An arginine lies on a strand of the ClpP protease from Lactobacillus, two places from a glutamate. That strand and the helices beside it formed the target site for a 70-residue minibinder. Every structure and binding outcome here was computed, and none was measured in an experiment.

Target: MVTIPMNGEVIPSDYADVYDYLGYESINPKAVKQALNEANGSDVELEINSPGGYVDAGSEIYTALKEYPGKVTAKITGQACSAASWIALAADRVEMSPTAQMMIHSCLL

Starting binder: SNLYSYDITVIVRDEGGVQLGKLIVRLKDFPDPDSNKKKIRKAQKALRSLLKEMYGEKVKVTFEVEELSN

The two are predicted to dock like this:
Amino acid sequence: MVTIPMNGEVIPSDYADVYDYLGYESINPKAVKQALNEANGSDVELEINSPGGYVDAGSEIYTALKEYPGKVTAKITGQACSAASWIALAADRVEMSPTAQMMIHSCLL
Amino acid sequence: SNLYSYDITVIVRDEGGVQLGKLIVRLKDFPDPDSNKKKIRKAQKALRSLLKEMYGEKVKVTFEVEELSN
């Protein structure tokens, strides 16, 4: 089983260099697709702690996860809000503990 | 000391009954069965709202809840 950490704001891939420079954790479609390619059909666990972010980036990640041939489990380690709740719901299984939160903030299109 | 876990099976269908999506949401290691019933209903309400945002307001969302054995 391969673990993919998903911490911080959901951003377009083009913003990743700026976020890295500023020291902010982020989630972007290019990095997720690369991690899925490296997992090569093995089962994956997403460890999600994210307030959300850009809807278009979240939608791109959602599609990549739905097309992934291995089993996807989303473990909410802190929060999955906004676009991150979309990402979590792309999984085959979502696991939550009592301290984790999945909040419905509108995913504005 | 006793901890309780639940699987909520979630199915999304269009108005014609065609399945659009399916997932299992696990609530793991919750401490109080009486308050857990309220938390399950809250989770179902949140899931319905979110899934209607994603798939459209006219979709039908159904739930089946199973308490897991330790």
């Amino acid at each position: 089983m391969v673990t993919i950490p998903m911490n911080g704001e959901v951003i377009p891939s083009d913003y990743a260099d700026v976020y890295d420079y500023l020291g902010y954790e982020s989630i972007n479609p290019k990095a997720v697709k690369q991690a899925l390619n490296e997992a090569n059909g093995s089962d994956v666990e997403l460890e999600i702690n994210s307030p959300g972010g850009y809807v278009d980036a979240g939608s791109e990640i959602y599609t990549a996860l739905k097309e992934y041939p291995g089993k996807v489990t989303a473990k909410i380690t802190g929060q999955a809000c906004s676009a991150a709740s979309w990402i979590a719901l792309a999984a085959d299984r979502v696991e939550m503990s009592p301290t984790a939160q999945m909040m419905i903030h509108s995913c504005l299109l | 000391s006793n901890l309780y876990s639940y699987d909520i099976t979630v199915i999304v269908r269009d108005e014609g009954g065609v399945q659009l999506g399916k997932l299992i949401v696990r609530l793991k290691d919750f401490p109080d069965p009486d308050s857990n019933k309220k938390k399950i209903r809250k989770a179902q309400k949140a899931l319905r709202s979110l899934l209607k945002e994603m798939y459209g307001e006219k979709v039908k969302v159904t739930f089946e809840v199973e308490e897991l054995s330790n």

The binder's second strand paired with the target's strand through backbone hydrogen bonds to D92, V94 and M96, while its helix lay against target Y62, W86 and L89. Each round made substitutions in the parent, meaning the best design so far.

## Round 1: L23H and L27E

On the binder's second strand, L23 packed against target L89 and L27 against target M96. The predicted consequence of L23H and L27E was greatly weakened binding. No reliable complex emerged. Polar side chains presumably suited these hydrophobic partners poorly, though the two effects could not be separated.

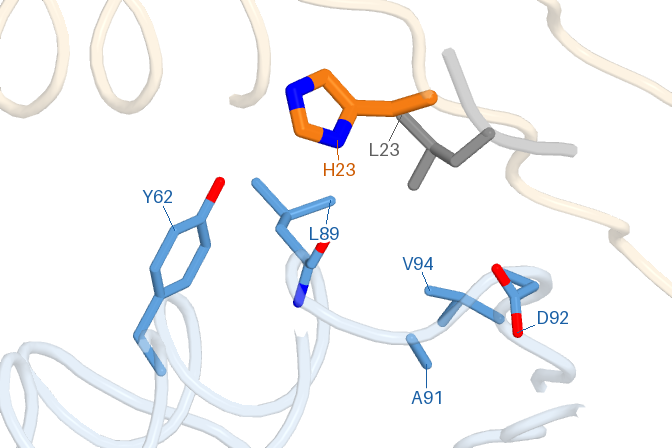
L23H near target L89 and V94, with the old side chain gray, the new one orange and target residues blue. Here and below, any dashes link polar atoms that lie close in one sampled model; the text follows the consensus of the predictions, so the two can differ.

## Round 2: L50Q and Y55V

In the binder's helix, L50 touched target L89 and Y55 hydrogen-bonded to target Y62. Together, L50Q and Y55V probably impaired binding. Q50 reached target L89, I104 and H105, and nearby helix residues gained contacts, but V55 held none. The lost hydrogen bond or the added polarity beside L89 may have outweighed those gains.

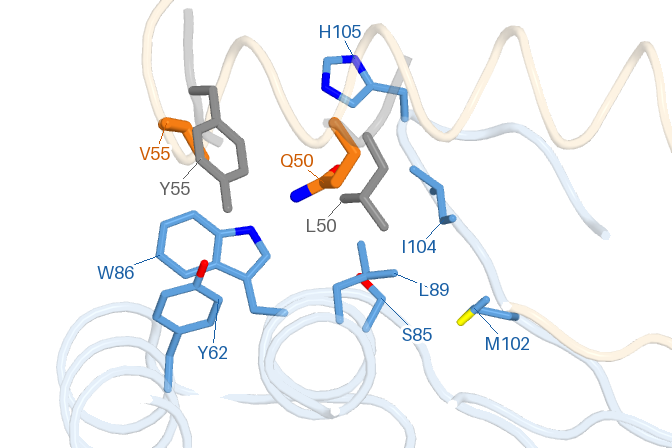
L50Q and Y55V with target Y62, L89, I104 and H105.

## Round 3: G21R

Binder G21, on the second strand, had no lasting target contact. With G21R, the binder was predicted to bind about as before. The arginine hydrogen-bonded to the backbone of target L89 and A91 but approached the positive target K66, so attraction and repulsion perhaps cancelled. The substitution was not kept.

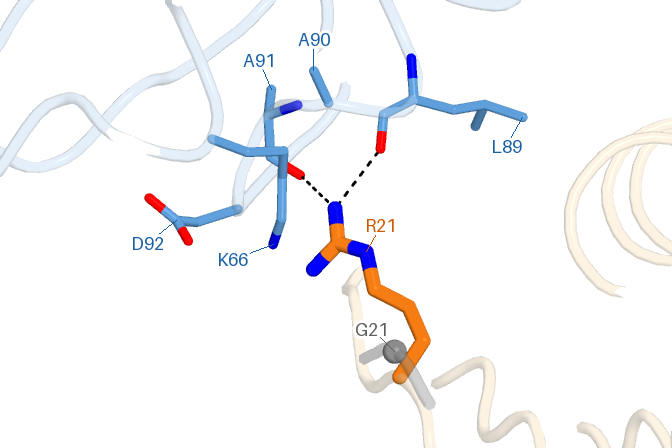
G21R with target K66, L89 and A91.

## Round 4: K28F

Binder K28, on the same strand, packed against target E95, formed a salt bridge with it and made a backbone bond to target M96. There was reason to expect that K28F made binding much weaker. The phenylalanine kept the backbone bond and touched target E95, M96 and S97, but a neutral ring apparently made a poor neighbor for the glutamate.

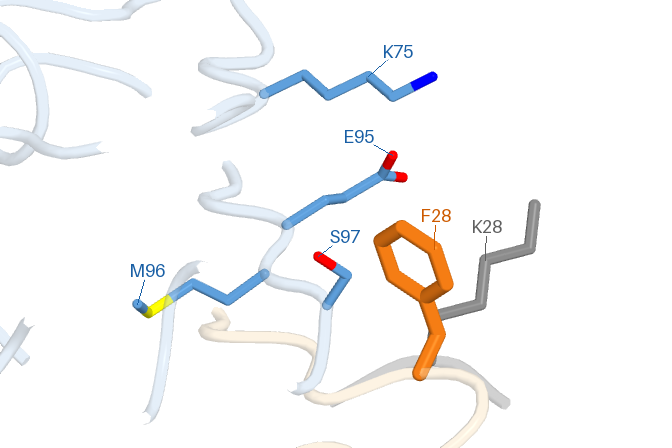
K28F with target E95, M96 and S97.

## Round 5: L23F

Binder L23 rested on target L89. For L23F, predicted binding was far lower. The phenylalanine still touched L89, so the contacts did not explain the drop. The larger, flatter ring may have fitted badly.

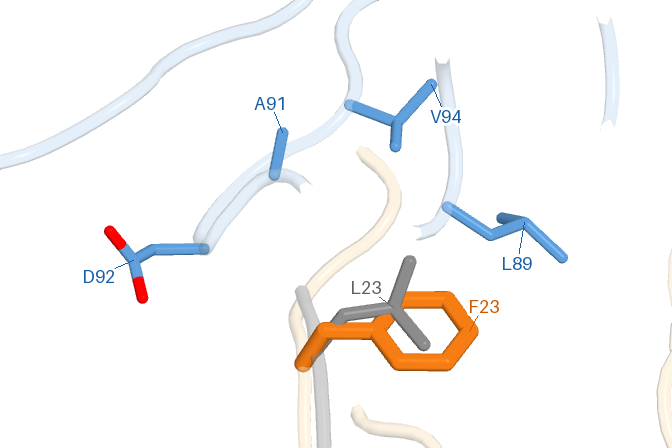
L23F with target L89, A91 and V94.

## Round 6: L23F and K28N

These substitutions replaced the binder leucine on target L89 and the lysine paired with target E95. The modelled consequence was severely weakened binding, with no dependable placement on the target. L23F had been very damaging alone, leaving the effect of K28N unclear.

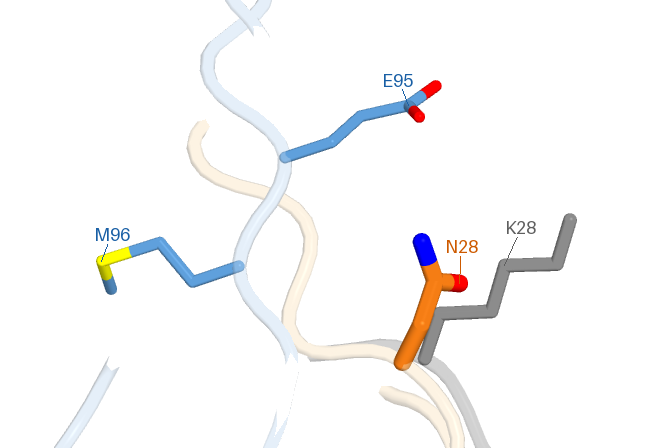
K28N with target E95 and M96.

## Round 7: L47H

L47, in the binder's helix, only grazed target L89. L47H was predicted to impair binding. The histidine brushed target L89, M96 and M102, while binder L23 and Y55 lost their contacts. A polar ring among these nonpolar residues may have unsettled the surrounding packing.

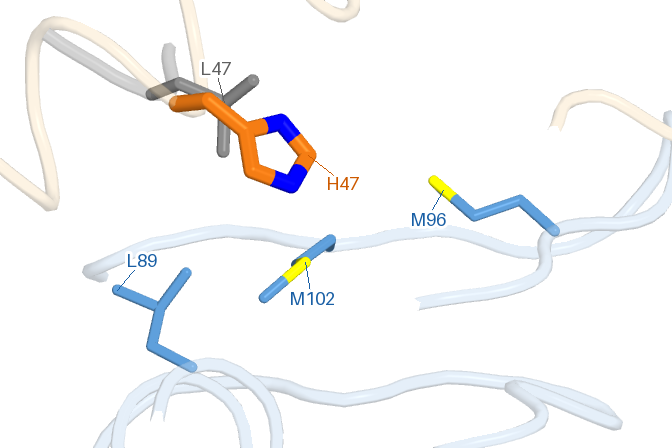
L47H with target L89, M96 and M102.

## Round 8: I24F

Binder I24 packed against target R93 and made backbone bonds to target D92 and V94. Carrying I24F, the binder was expected to bind less readily. Those contacts survived, but the hydrogen bond from binder Y55 to target Y62 disappeared. The bulkier ring may have shifted the binder slightly.

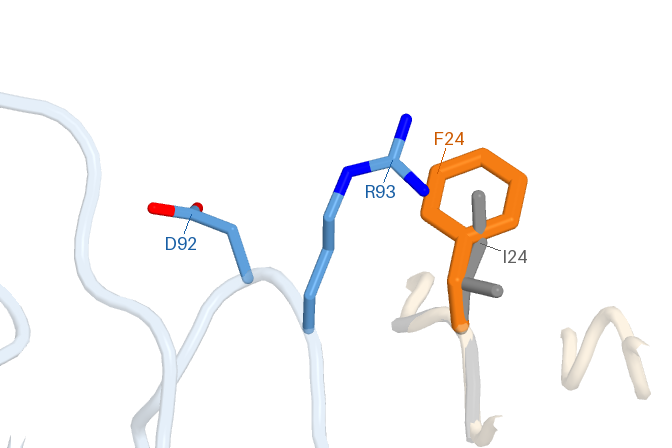
I24F with target D92 and R93.

## Round 9: L47W

Binder L47 lay just within reach of target L89. The prediction was that L47W made binding neither much stronger nor much weaker. The tryptophan reached target L108 and binder L50 gained target W86, while binder I24 and M54 lost packing on target R93 and L89, respectively. This looked like an even trade, and the parent stayed.

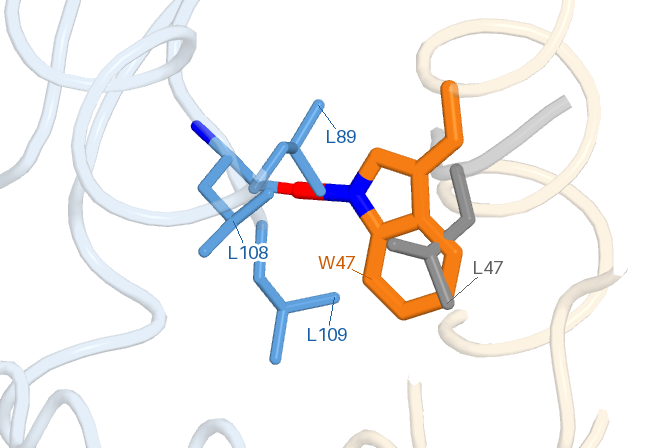
L47W with target L89, L108 and L109.

## Round 10: K28R and P31K

Binder K28 paired with target E95, and P31, in the following loop, skimmed target P98. For K28R with P31K, computed binding was lower. The arginine kept the salt bridge and backbone bond but no longer packed on E95, and K31 found no steady partner. Either that lost packing or a looser loop could have been responsible.

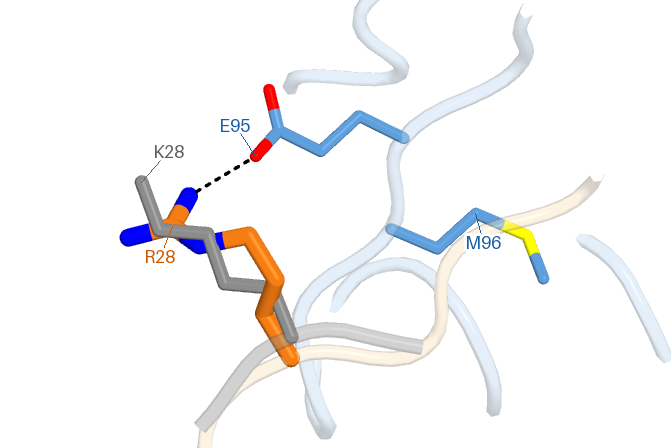
K28R with target E95 and M96.

## Round 11: A46E and M54K

In the binder's helix, A46 had no regular contact, whereas M54 packed on target Y62, W86 and L89. The expected consequence of A46E and M54K was weakened binding. E46 hydrogen-bonded to target H105 and touched target L108, and binder L50 gained target W86, but K54 lost L89. Placing a charge in that hydrophobic patch was a plausible cause, though it was not tested alone.

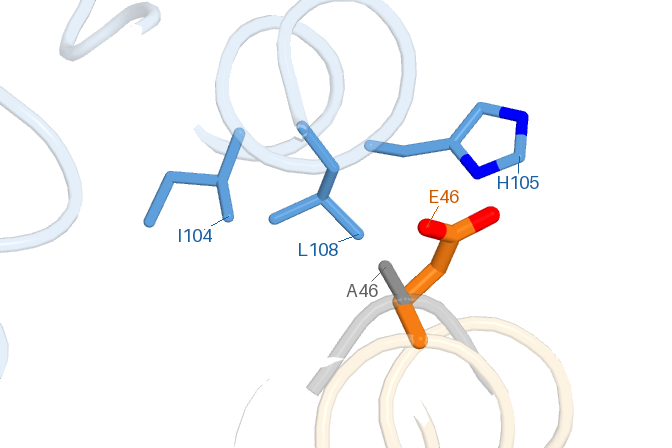
A46E with target I104, H105 and L108.

## Round 12: D7F and K28R

D7, on the binder's first strand, formed a salt bridge with target R93, as K28 did with target E95. D7F with K28R probably impaired binding severely, and no credible bound arrangement was found. K28R had appeared in the milder loss of round 10, which hinted that removing the aspartate mattered, without isolating it.

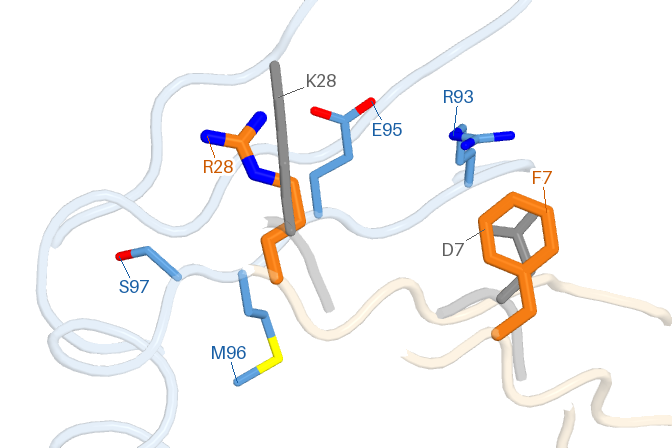
D7F and K28R with target R93, E95 and M96.

## Round 13: R26Y

Binder R26, on the second strand, made backbone bonds to target V94 and M96, with its positive charge close to target R93. With R26Y, the binder was predicted to bind more readily. The tyrosine kept the backbone bonds and packed on target R93 and E95, while binder L47 settled onto target L89. Relief of the repulsion between arginines likely helped. This design became the parent.

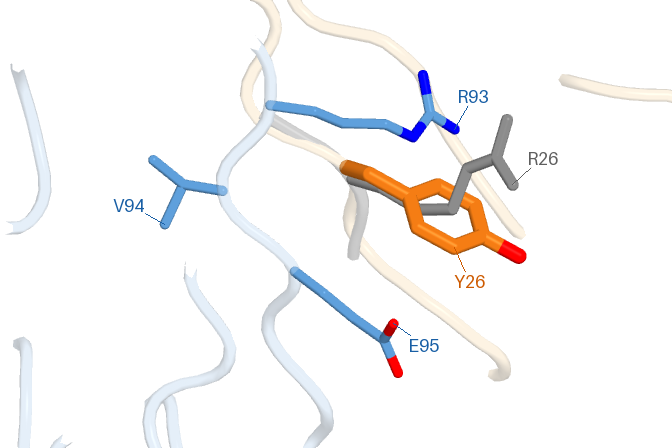
R26Y with target R93, V94 and E95.

## Round 14: K28P

Binder K28 still held target E95 by its side chain and target M96 by its backbone. There was reason to expect weaker binding from K28P. The proline touched M96 and made a backbone hydrogen bond to target Q101, and binder L50 reached target L108, but both original interactions were gone. Lacking a charge and a backbone NH, proline probably could not maintain them.

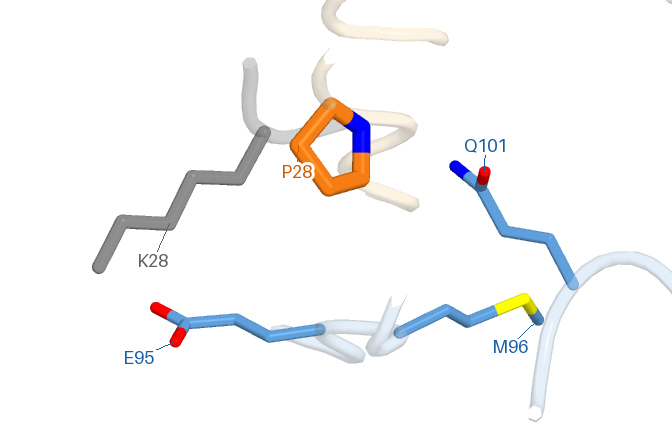
K28P with target E95, M96 and Q101.

## Round 15: Y26E and L50I

Binder Y26 lay against target R93 and E95, and L50 against target S85 and L89. For Y26E with L50I, predicted binding was higher. E26 kept the strand pairing and formed a salt bridge with R93, despite sitting near the negative E95. I50 retained the leucine's contacts, and binder E53 gained a hydrogen bond to target W86. The salt bridge was a plausible contributor, but neither substitution was tested alone. Both entered the parent.

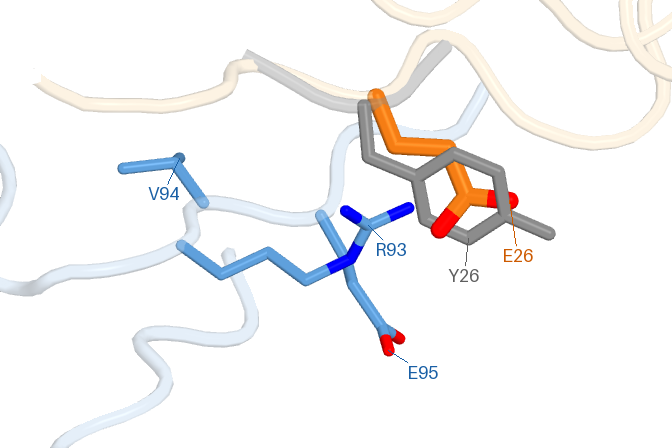
Y26E with target R93, V94 and E95.

## Round 16: L27D and K28H

Binder L27 packed on target M96, while K28 in this parent kept only its backbone bond to that residue. The computed consequence of L27D and K28H was sharply weakened binding, without a trustworthy complex. As in round 1, an acid facing the methionine was suspect, but again a second substitution accompanied it.

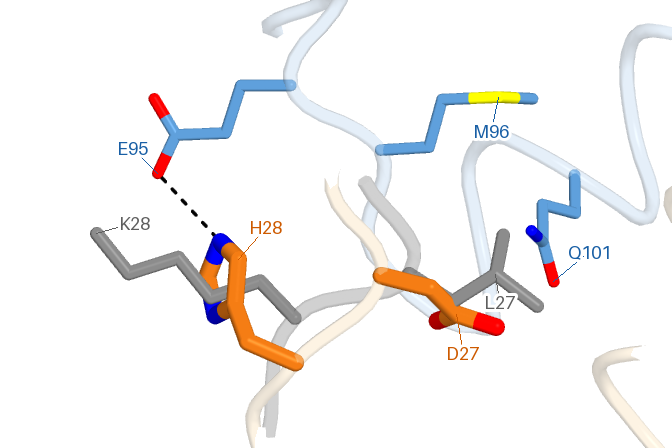
L27D and K28H with target E95, M96 and Q101.

## Round 17: G16S

G16 sat in a binder loop, out of steady contact with the target. G16S probably made little difference to binding. The serine found no partner either, consistent with a position away from the interface, and it was not kept.

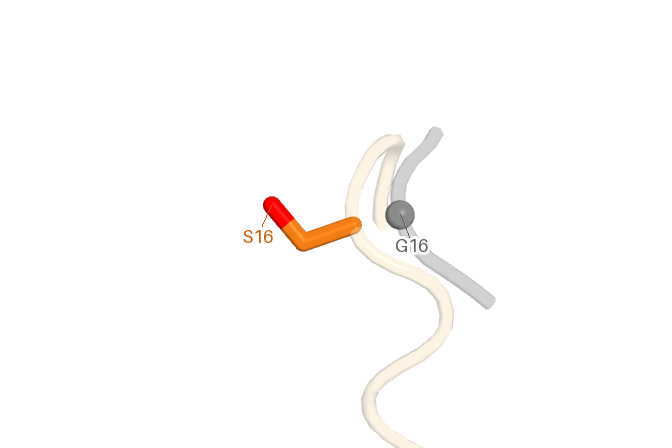
G16S, with no target residue close enough to draw.

## Round 18: E26R and D29M

Binder E26 paired with target R93, and D29, in the loop after the strand, lightly touched target P98. With E26R and D29M, the binder was predicted to bind far less readily. R26 kept the backbone bonds but again brought like charges together. M29 grazed target P98 and Q101, binder L3 gained P98, and binder F30 lost target S97. The charge reversal fitted the earlier results at position 26, although D29M may have contributed.

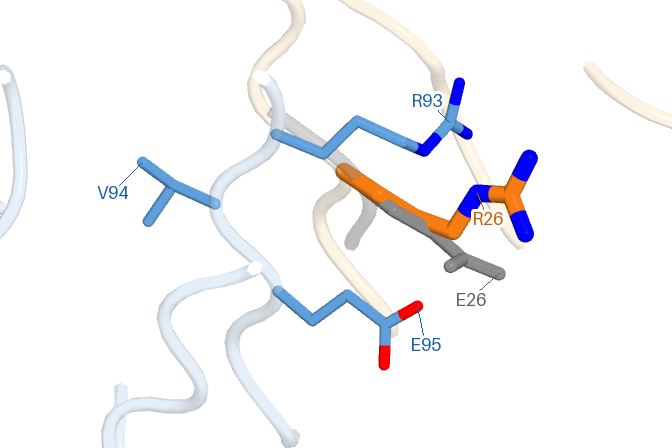
E26R with target R93, V94 and E95.

## What the target favored

The best design came from round 15 and differed from the start by R26E and L50I. It was predicted to bind far better, with a confidently modelled interface.

Final binder: SNLYSYDITVIVRDEGGVQLGKLIVELKDFPDPDSNKKKIRKAQKALRSILKEMYGEKVKVTFEVEELSN

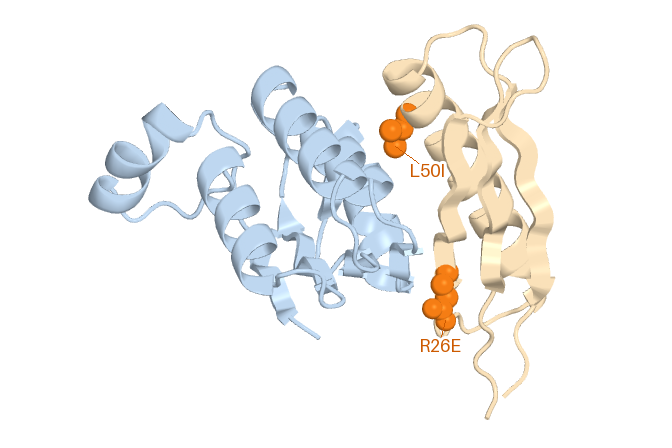
The final complex, with the target pale blue, the binder pale orange and the changed side chains as orange spheres.

The predictions favored a strand paired to target D92, V94 and M96 through the backbones of binder residues 24, 26 and 28. Beside target R93, they favored aspartate at binder position 7 and glutamate at 26, where tyrosine also beat arginine. Lysine remained the best choice tried at 28, even though its salt bridge did not persist in the final design.

Around target L89 and M96, the favored binder side chains were nonpolar and moderate in size: L23, L27, L47, I50, L51 and M54. Binder Y55 and E53 added hydrogen bonds to target Y62 and W86. The predictions argued against positive charge at binder position 26, phenylalanine at 23, 24 or 28, proline at 28 and, mostly from paired substitutions, polar side chains facing the hydrophobic patch.